Mutations in a minibinder against a Vibrio MGMT family protein

The binder covers a surface made of two helices and an adjoining loop on its target, an MGMT family protein from Vibrio. The target's amino-terminal helix presents leucines and a phenylalanine among several lysines. Beside it lie a loop bearing two tyrosines and a second helix rich in basic side chains.

Target sequence: MQSTTKALLKQKFLESVFTVVYAIPSGKVSTYGDVARIAGYPGYARHVGKALSGLPTDSKLPWFRVINSQGKISLQGSDYQRQYQELINDGIAVSSSGKVSLRQYRWEP

Starting binder, 73 residues: SNEKFLEDFFESDEDFLDMIKIETEFLANANIKDEEDKEMVRKMMKLQKENKPEELIELFLKYVERNLEKAKQ

The predicted pose of the binder on its target:
């Protein structure tokens, strides 16, 4: 029963998180902490990051709209470049250091 | 890969308990119609407030089992 319960709790978490990420409007961003809180799991920012990192490369989920609490792309290498380009294509200004203005772009649902 | 993420999601018993507490609060705010389910959730909330984690886990597991059996019918 514990393993079944753990699987159900994880599935509910993932569904809640993906629902929130799908809801982030074009031209807006959220943070890992905001996504966790809006999904009903305050304090689970790391688990949000793990959930998004597990997405297939052809996912339609707008994962690129999720950045860290300092307004920065925290990914590295080619993943950094992919997120940078997706944000630019979404009309979001990104500095040369990977910084996004949370004041301007943060989604406030 | 999804199965491996499931195995790593609950890194400790504290993570499992914390998730049970979160779900218990969700259930307490839901519009539950079944009177036995409502009473079980009230008791789970009481156990959480009284910081009785072993009893909370046990009751939550019984709640899940009961609702899985109802879904099979």
């Amino acid at each position: 029963m514990q393993s079944t319960t753990k699987a159900l709790l994880k599935q509910k978490f993932l569904e809640s998180v993906f629902t929130v990420v799908y809801a982030i409007p074009s031209g807006k961003v959220s943070t890992y902490g905001d996504v966790a809180r809006i999904a009903g799991y305050p304090g689970y920012a790391r688990h949000v990051g793990k959930a998004l990192s597990g997405l297939p490369t052809d996912s339609k989920l707008p994962w690129f709209r999720v950045i860290n609490s300092q307004g920065k792309i925290s990914l590295q290498g080619s993943d950094y470049q992919r997120q940078y380009q997706e944000l630019i294509n979404d009309g979001i200004a990104v500095s040369s250091s990977g910084k996004v203005s949370l004041r301007q772009y943060r989604w406030e649902p | 890969s999804n199965e491996k993420f499931l195995e790593d999601f609950f890194e400790s018993d504290e993570d499992f308990l914390d998730m049970i507490k979160i779900e218990t609060e969700f259930l307490a705010n839901a519009n539950i119609k079944d009177e036995e389910d409502k009473e079980m959730v009230r008791k789970m909330m009481k156990l959480q407030k009284e910081n009785k984690p072993e009893e909370l886990i046990e009751l939550f597991l019984k709640y899940v089992e009961r609702n899985l059996e109802k879904a099979k019918q």

At the outset, the binder's first helix rests on target Lys10, Phe13 and His47, and the loop after it reaches both target helices. Its second helix spans the target's amino-terminal helix and the loop tyrosines, Tyr41 and Tyr44, while its fourth covers target Met1, Thr5, Leu8 and Leu9. All structures and binding changes described here come from computation, and none is measured. Each mutant is made from the best design so far, called the running best, and is compared with it.

1. The first mutant has histidine in place of Phe10, in the loop after the binder's first helix. All told, it is predicted to bind the target far more weakly than the starting design. The phenyl ring lies against target Lys6 and Leu9, whereas with histidine the binder cannot be placed on the target with confidence. A leucine and the methylene chain of a lysine make a greasy surface, which probably suits the smaller, more polar imidazole poorly. Phe10 stays.

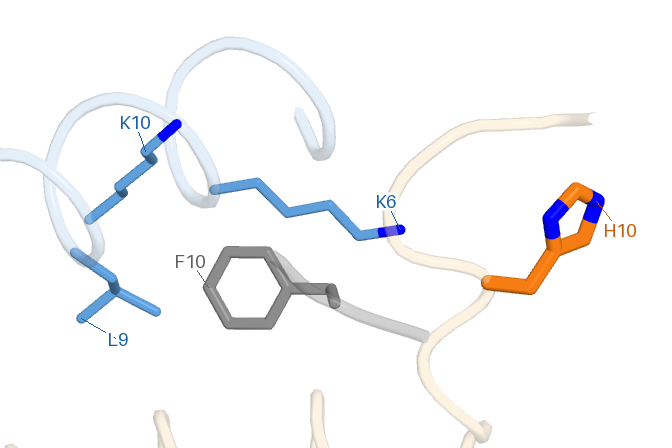
Histidine (orange) in place of binder Phe10 (gray), with the mutant laid onto the earlier design's pose and target Lys6, Leu9 and Lys10 in blue. Here and below, any dashes link polar atoms that lie close in one sampled model; the text goes by what most predictions agree on, which may be fewer bonds.

2. Leucine is put in place of Glu23, in the binder's second helix. Of the two, the running best and this mutant, the better predicted binder is the running best, by a wide margin. Glu23 rests against target Leu9 and Lys12 and forms a salt bridge with the lysine. The mutant yields no reliable bound arrangement, so its contacts cannot be read. Leucine offers hydrocarbon but no charge, which suggests that nonpolar packing alone is insufficient here. The mutation is dropped.

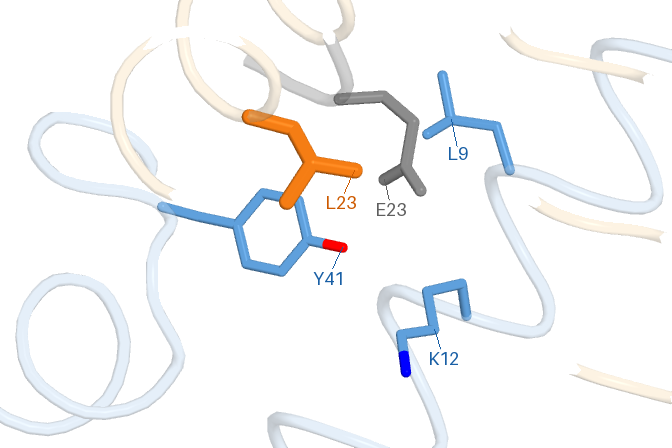
Leucine in place of binder Glu23, with target Leu9, Lys12 and Tyr41.

3. One turn along the same helix, leucine stands in place of Phe26. In this mutant, the binder's modelled hold on the target is weaker. Phenylalanine leans on target Lys12, while leucine only grazes Lys12 and Tyr41. Both side chains are hydrophobic, so the likely difficulty is shape: the shorter, branched leucine seems unable to settle against this part of the surface. The starting design remains the running best.

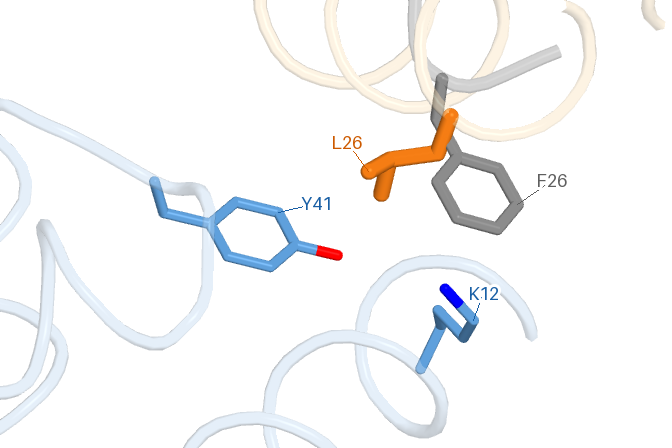
Leucine in place of binder Phe26, with target Lys12 and Tyr41.

4. This mutant carries alanine in place of Glu65, in the binder's fourth helix. All told, it is predicted to bind the target more strongly. Either side chain touches target Met1, and the differences appear elsewhere. Binder Glu23 gains a hydrogen bond to target Tyr41, binder Phe26 gains contact with target Gly40 and Tyr41, and binder Glu11 loses its salt bridge to target Lys50. Alanine favors helix formation and may let the binder seat itself a little differently, although the local contact does not explain the gain. The mutant becomes the running best.

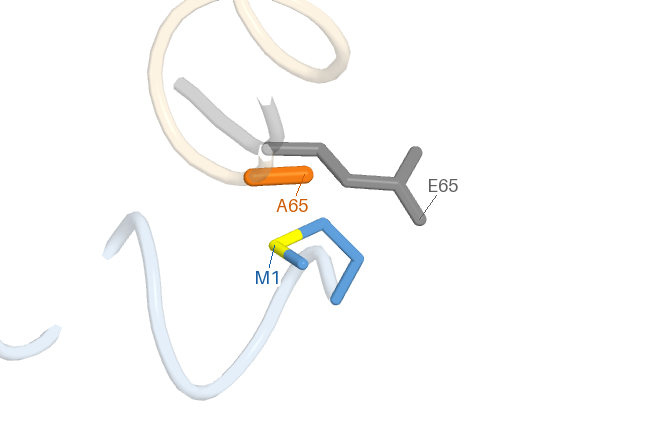
Alanine in place of binder Glu65, with target Met1.

5. Near the start of the binder's second helix, glutamate is put in place of Asp13. Between the running best and this mutant, the better binder is expected to be the mutant. Aspartate has no lasting contact with the target, and glutamate just brushes target Gln2. The extra methylene may carry the negative charge nearer to the target's lysine-rich helix, but so light a contact is thin evidence for any mechanism. Glu13 is carried forward with Ala65.

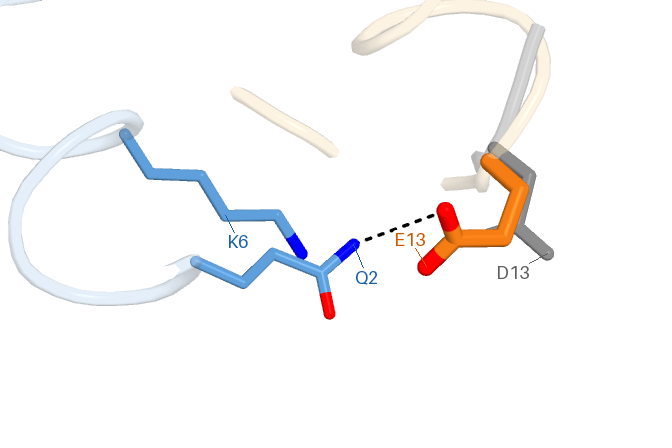
Glutamate in place of binder Asp13, with target Gln2 and Lys6.

6. Histidine stands in place of Phe26, in the binder's second helix. In this mutant, the computed hold on the target is stronger. In the model of the running best, phenylalanine makes only glancing contact with target Lys12. Histidine lies against target Gly40 and Tyr41 and forms a hydrogen bond to the backbone of Gly40. Glycine leaves its main chain open to approach, and a closer fit to this loop plausibly accounts for the gain, though the hydrogen bond need not be the cause. His26 joins Glu13 and Ala65 in the running best.

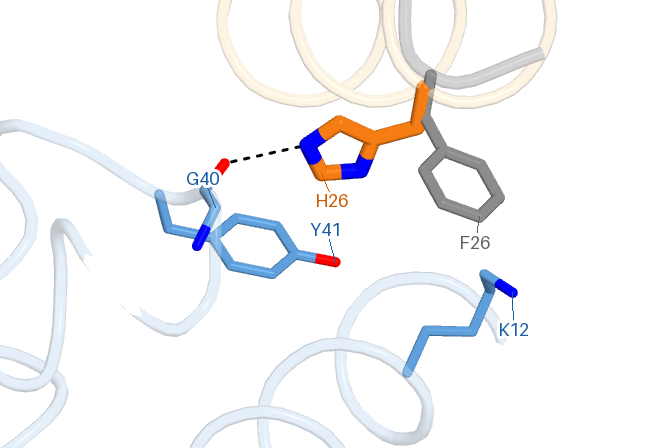
Histidine in place of binder Phe26, with target Lys12, Gly40 and Tyr41.

7. The binder's loop receives alanine in place of Phe10. Overall, the mutant is predicted to bind the target much more weakly. Where the ring covers target Lys6 and Leu9, the methyl group scarcely reaches Lys6. Two neighboring interactions of the running best also disappear: the backbone hydrogen bond between binder Phe9 and target His47, and a salt bridge that binder Glu13 now makes with target Lys6. The ring's nonpolar bulk thus appears both to cover its own patch and to keep nearby residues in position. Phe10 is retained.

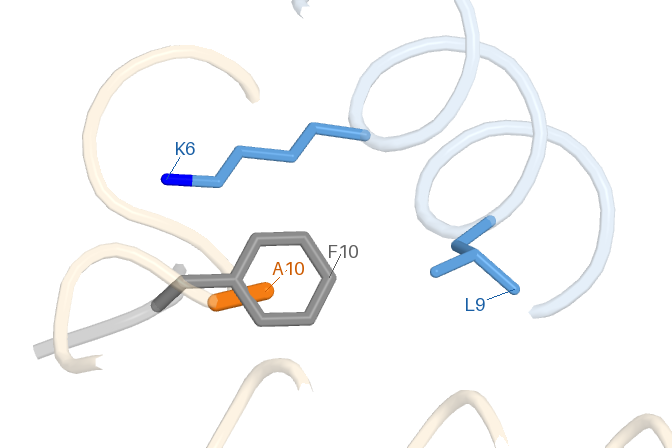
Alanine in place of binder Phe10, with target Lys6 and Leu9.

8. This mutant has tryptophan in place of Met19, in the binder's second helix. Of the two designs, the running best is by far the better predicted binder. Methionine fits among target Leu9, Tyr41 and Tyr44. Tryptophan keeps both tyrosines and reaches target Phe13 and His47, but gives up Leu9. Elsewhere, binder Leu6 parts from target Lys10, binder Glu13 loses its salt bridge to target Lys6, and binder Asp18 loses its hydrogen bond to target Tyr44. The large, rigid indole probably wedges apart surfaces that flexible methionine allows to close, so its wider reach costs the interface as a whole. Met19 stays.

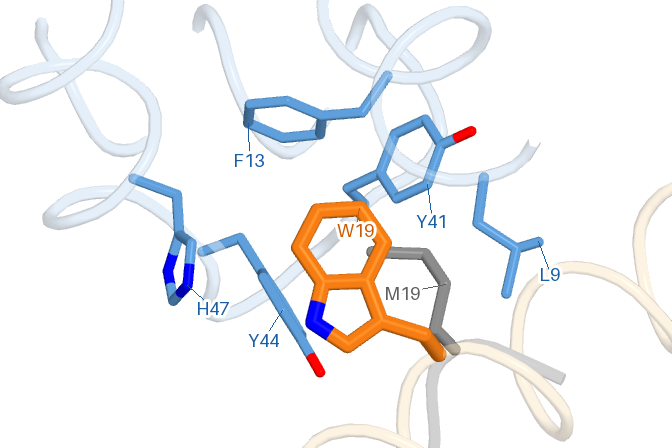
Tryptophan in place of binder Met19, with target Leu9, Phe13, Tyr41, Tyr44 and His47.

9. Valine is put in place of Leu6, in the binder's first helix. In this mutant, the binder's predicted hold is essentially unchanged. Leucine rests on target Lys10 and also shares a backbone hydrogen bond with it. Valine keeps the packing without the hydrogen bond, which suggests that a smaller aliphatic group suffices and that this bond contributes little. With no gain, the running best keeps Leu6.

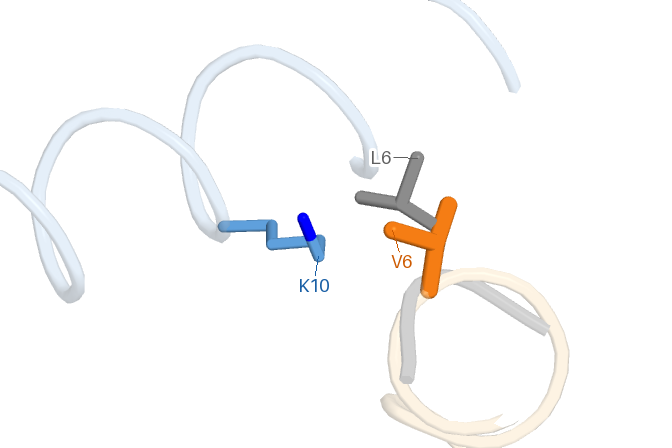
Valine in place of binder Leu6, with target Lys10.

10. The binder's second helix takes valine in place of Ile22. All told, the mutant is computed to bind about as well as the running best. Isoleucine touches target Tyr41 and Tyr44, while valine, one carbon smaller, touches only Tyr41. Binder Asp18 also loses its hydrogen bond to Tyr44, but new ones form from binder Glu13 to target Gln2 and from binder His26 to target Lys12. These losses and gains may roughly cancel. The mutation is not carried forward.

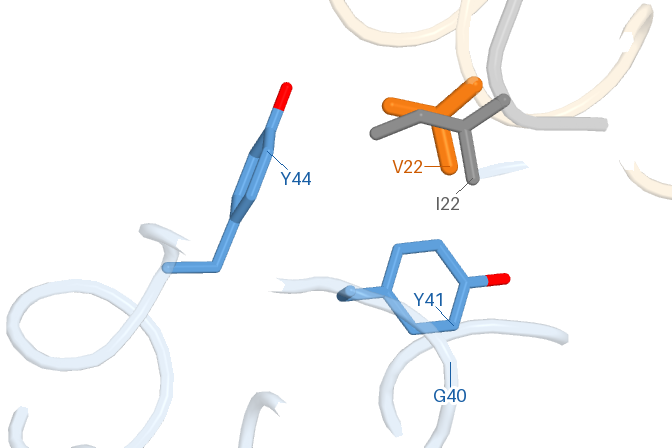
Valine in place of binder Ile22, with target Gly40, Tyr41 and Tyr44.

11. Methionine stands in place of His26, in the binder's second helix. Of the running best and this mutant, neither is clearly the better predicted binder. Methionine lies against target Gly40 and Tyr41 as histidine does, but makes no hydrogen bond to the glycine backbone. Taken with the results for phenylalanine and leucine, this implies that a snug fit to the loop matters more than either an aromatic ring or that particular bond. His26 remains.

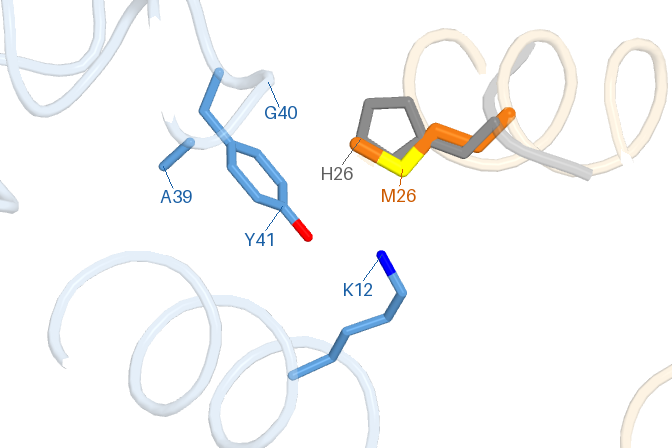
Methionine in place of binder His26, with target Lys12, Ala39, Gly40 and Tyr41.

12. The binder's loop receives aspartate in place of Phe10. In this mutant, the hold on the target is expected to be far weaker. The ring that covers target Lys6 and Leu9 is gone, and no dependable model of the complex emerges. An acid might seem a natural partner for lysine, but this position apparently meets the lysine's hydrocarbon stem and the adjacent leucine, where a carboxylate would be costly to bury. Histidine, alanine and aspartate together point to a need for both size and nonpolar character. Phe10 is kept.

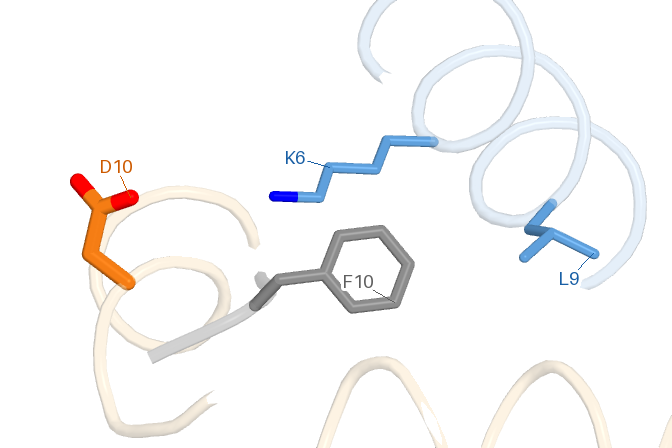
Aspartate in place of binder Phe10, with the mutant laid onto the earlier design's pose beside target Lys6 and Leu9.

13. This mutant carries leucine in place of Phe9, in the binder's first helix. On balance, it is predicted to bind far more weakly. Leucine meets the same target residues as phenylalanine, namely Lys10, Phe13 and His47, but the backbone hydrogen bond to His47 is lost. A flat ring may fit against the target's two rings, and position the main chain for that bond, in a way that a branched side chain cannot. The running best retains Phe9.

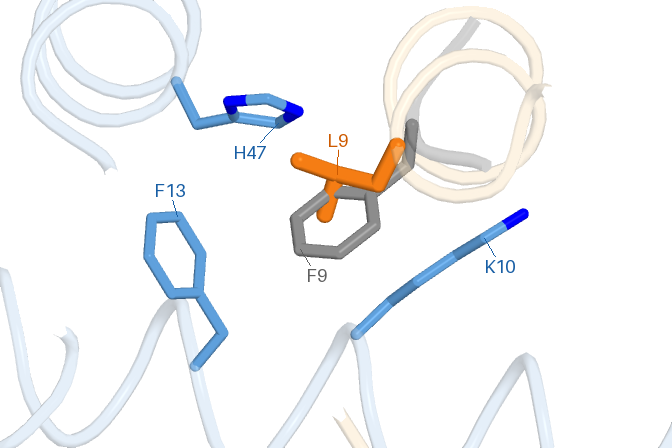
Leucine in place of binder Phe9, with target Lys10, Phe13 and His47.

14. A turn earlier in that helix, methionine is put in place of Phe5. Between the running best and the mutant, there is little to choose in predicted binding. Phenylalanine touches target Lys10, Leu14, His47, Lys50 and Ala51, whereas methionine merely skims Lys10. The contacts do not explain why so much packing can be given up at so little cost, a reminder that a broad footprint need not mean a large contribution. Phe5 stays.

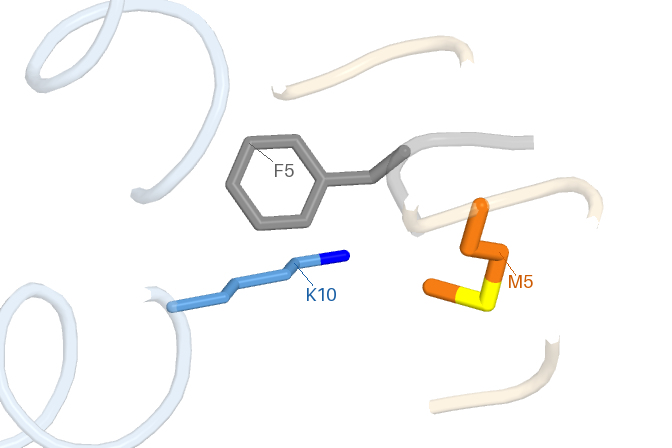
Methionine in place of binder Phe5, with the old binder laid onto the new pose beside target Lys10.

15. The binder's second helix takes aspartate in place of Glu23. In this mutant, the modelled hold on the target is weaker. Aspartate preserves the contact with target Leu9 and Lys12, including the salt bridge. Binder Leu6 even gains contact with target Leu14, and binder His26 a hydrogen bond to target Lys12. The contacts alone therefore do not account for the decline, though the shorter acid may reach the lysine with poorer geometry. Glu23 is retained.

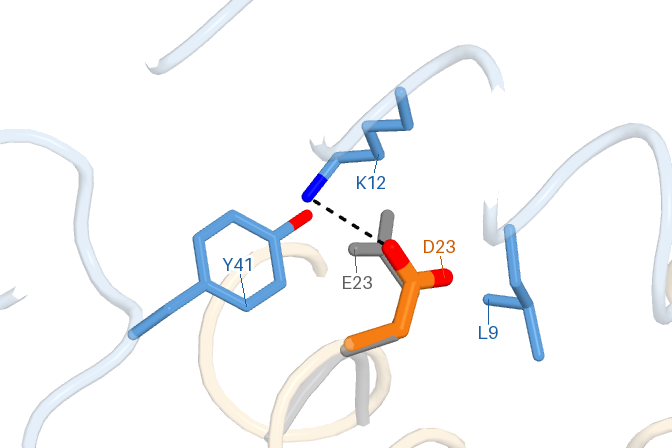
Aspartate in place of binder Glu23, with target Leu9, Lys12 and Tyr41.

16. Valine stands in place of Glu11, in the loop after the binder's first helix. All told, the mutant is predicted to bind much more weakly. Glutamate forms a salt bridge with target Arg46, while valine finds no consistent partner. The binder also shifts on the target, and its Leu6 loses contact with target Lys10. The charge pair probably helps to fix the binder's orientation, although a beta-branched residue could also alter the loop's shape. The mutation is dropped.

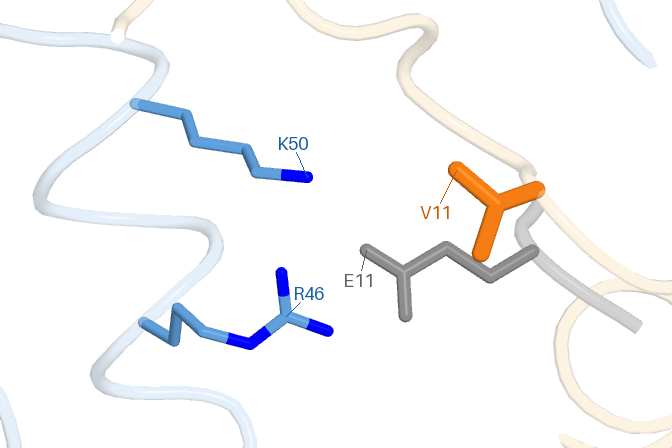
Valine in place of binder Glu11, with target Arg46 and Lys50.

The best design overall is mutant 6, which has glutamate in place of Asp13, histidine in place of Phe26 and alanine in place of Glu65. It is predicted to bind far better than the starting design, and its interface is modelled with confidence.

Final sequence: SNEKFLEDFFESEEDFLDMIKIETEHLANANIKDEEDKEMVRKMMKLQKENKPEELIELFLKYVARNLEKAKQ

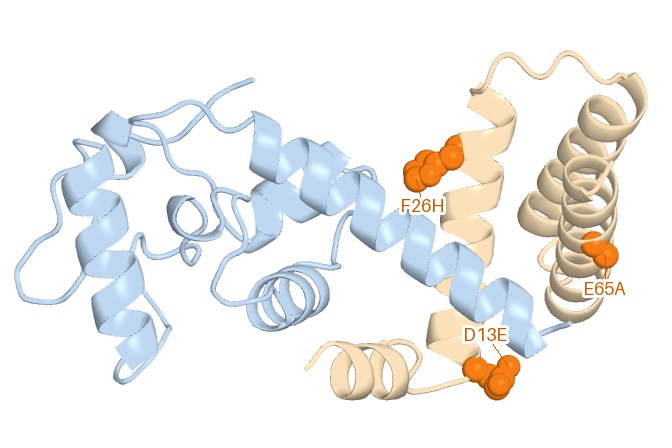
The whole final complex, with the target pale blue, the binder pale orange and the changed binder side chains Glu13, His26 and Ala65 as orange spheres.

Against this target, the predictions favor a closely fitted nonpolar center flanked by acids. The center rests on binder Phe9 against target Lys10, Phe13 and His47, binder Phe10 against target Lys6 and Leu9, and the flexible binder Met19 among target Leu9, Tyr41 and Tyr44. Glutamates at binder positions 11 and 23 pair with target Arg46 and Lys12, respectively. The models also prefer glutamate at binder position 13, alanine at 65, and a side chain at 26, histidine or methionine, that lies against target Gly40 and Tyr41. Binder positions 5, 6 and 22 each tolerate the one smaller hydrophobic residue tried. The predictions argue against small or polar residues at binder position 10, leucine at 9 or 26, the bulk of tryptophan at 19, a nonpolar replacement for the glutamate at 11 or 23, and a shorter acid at 23.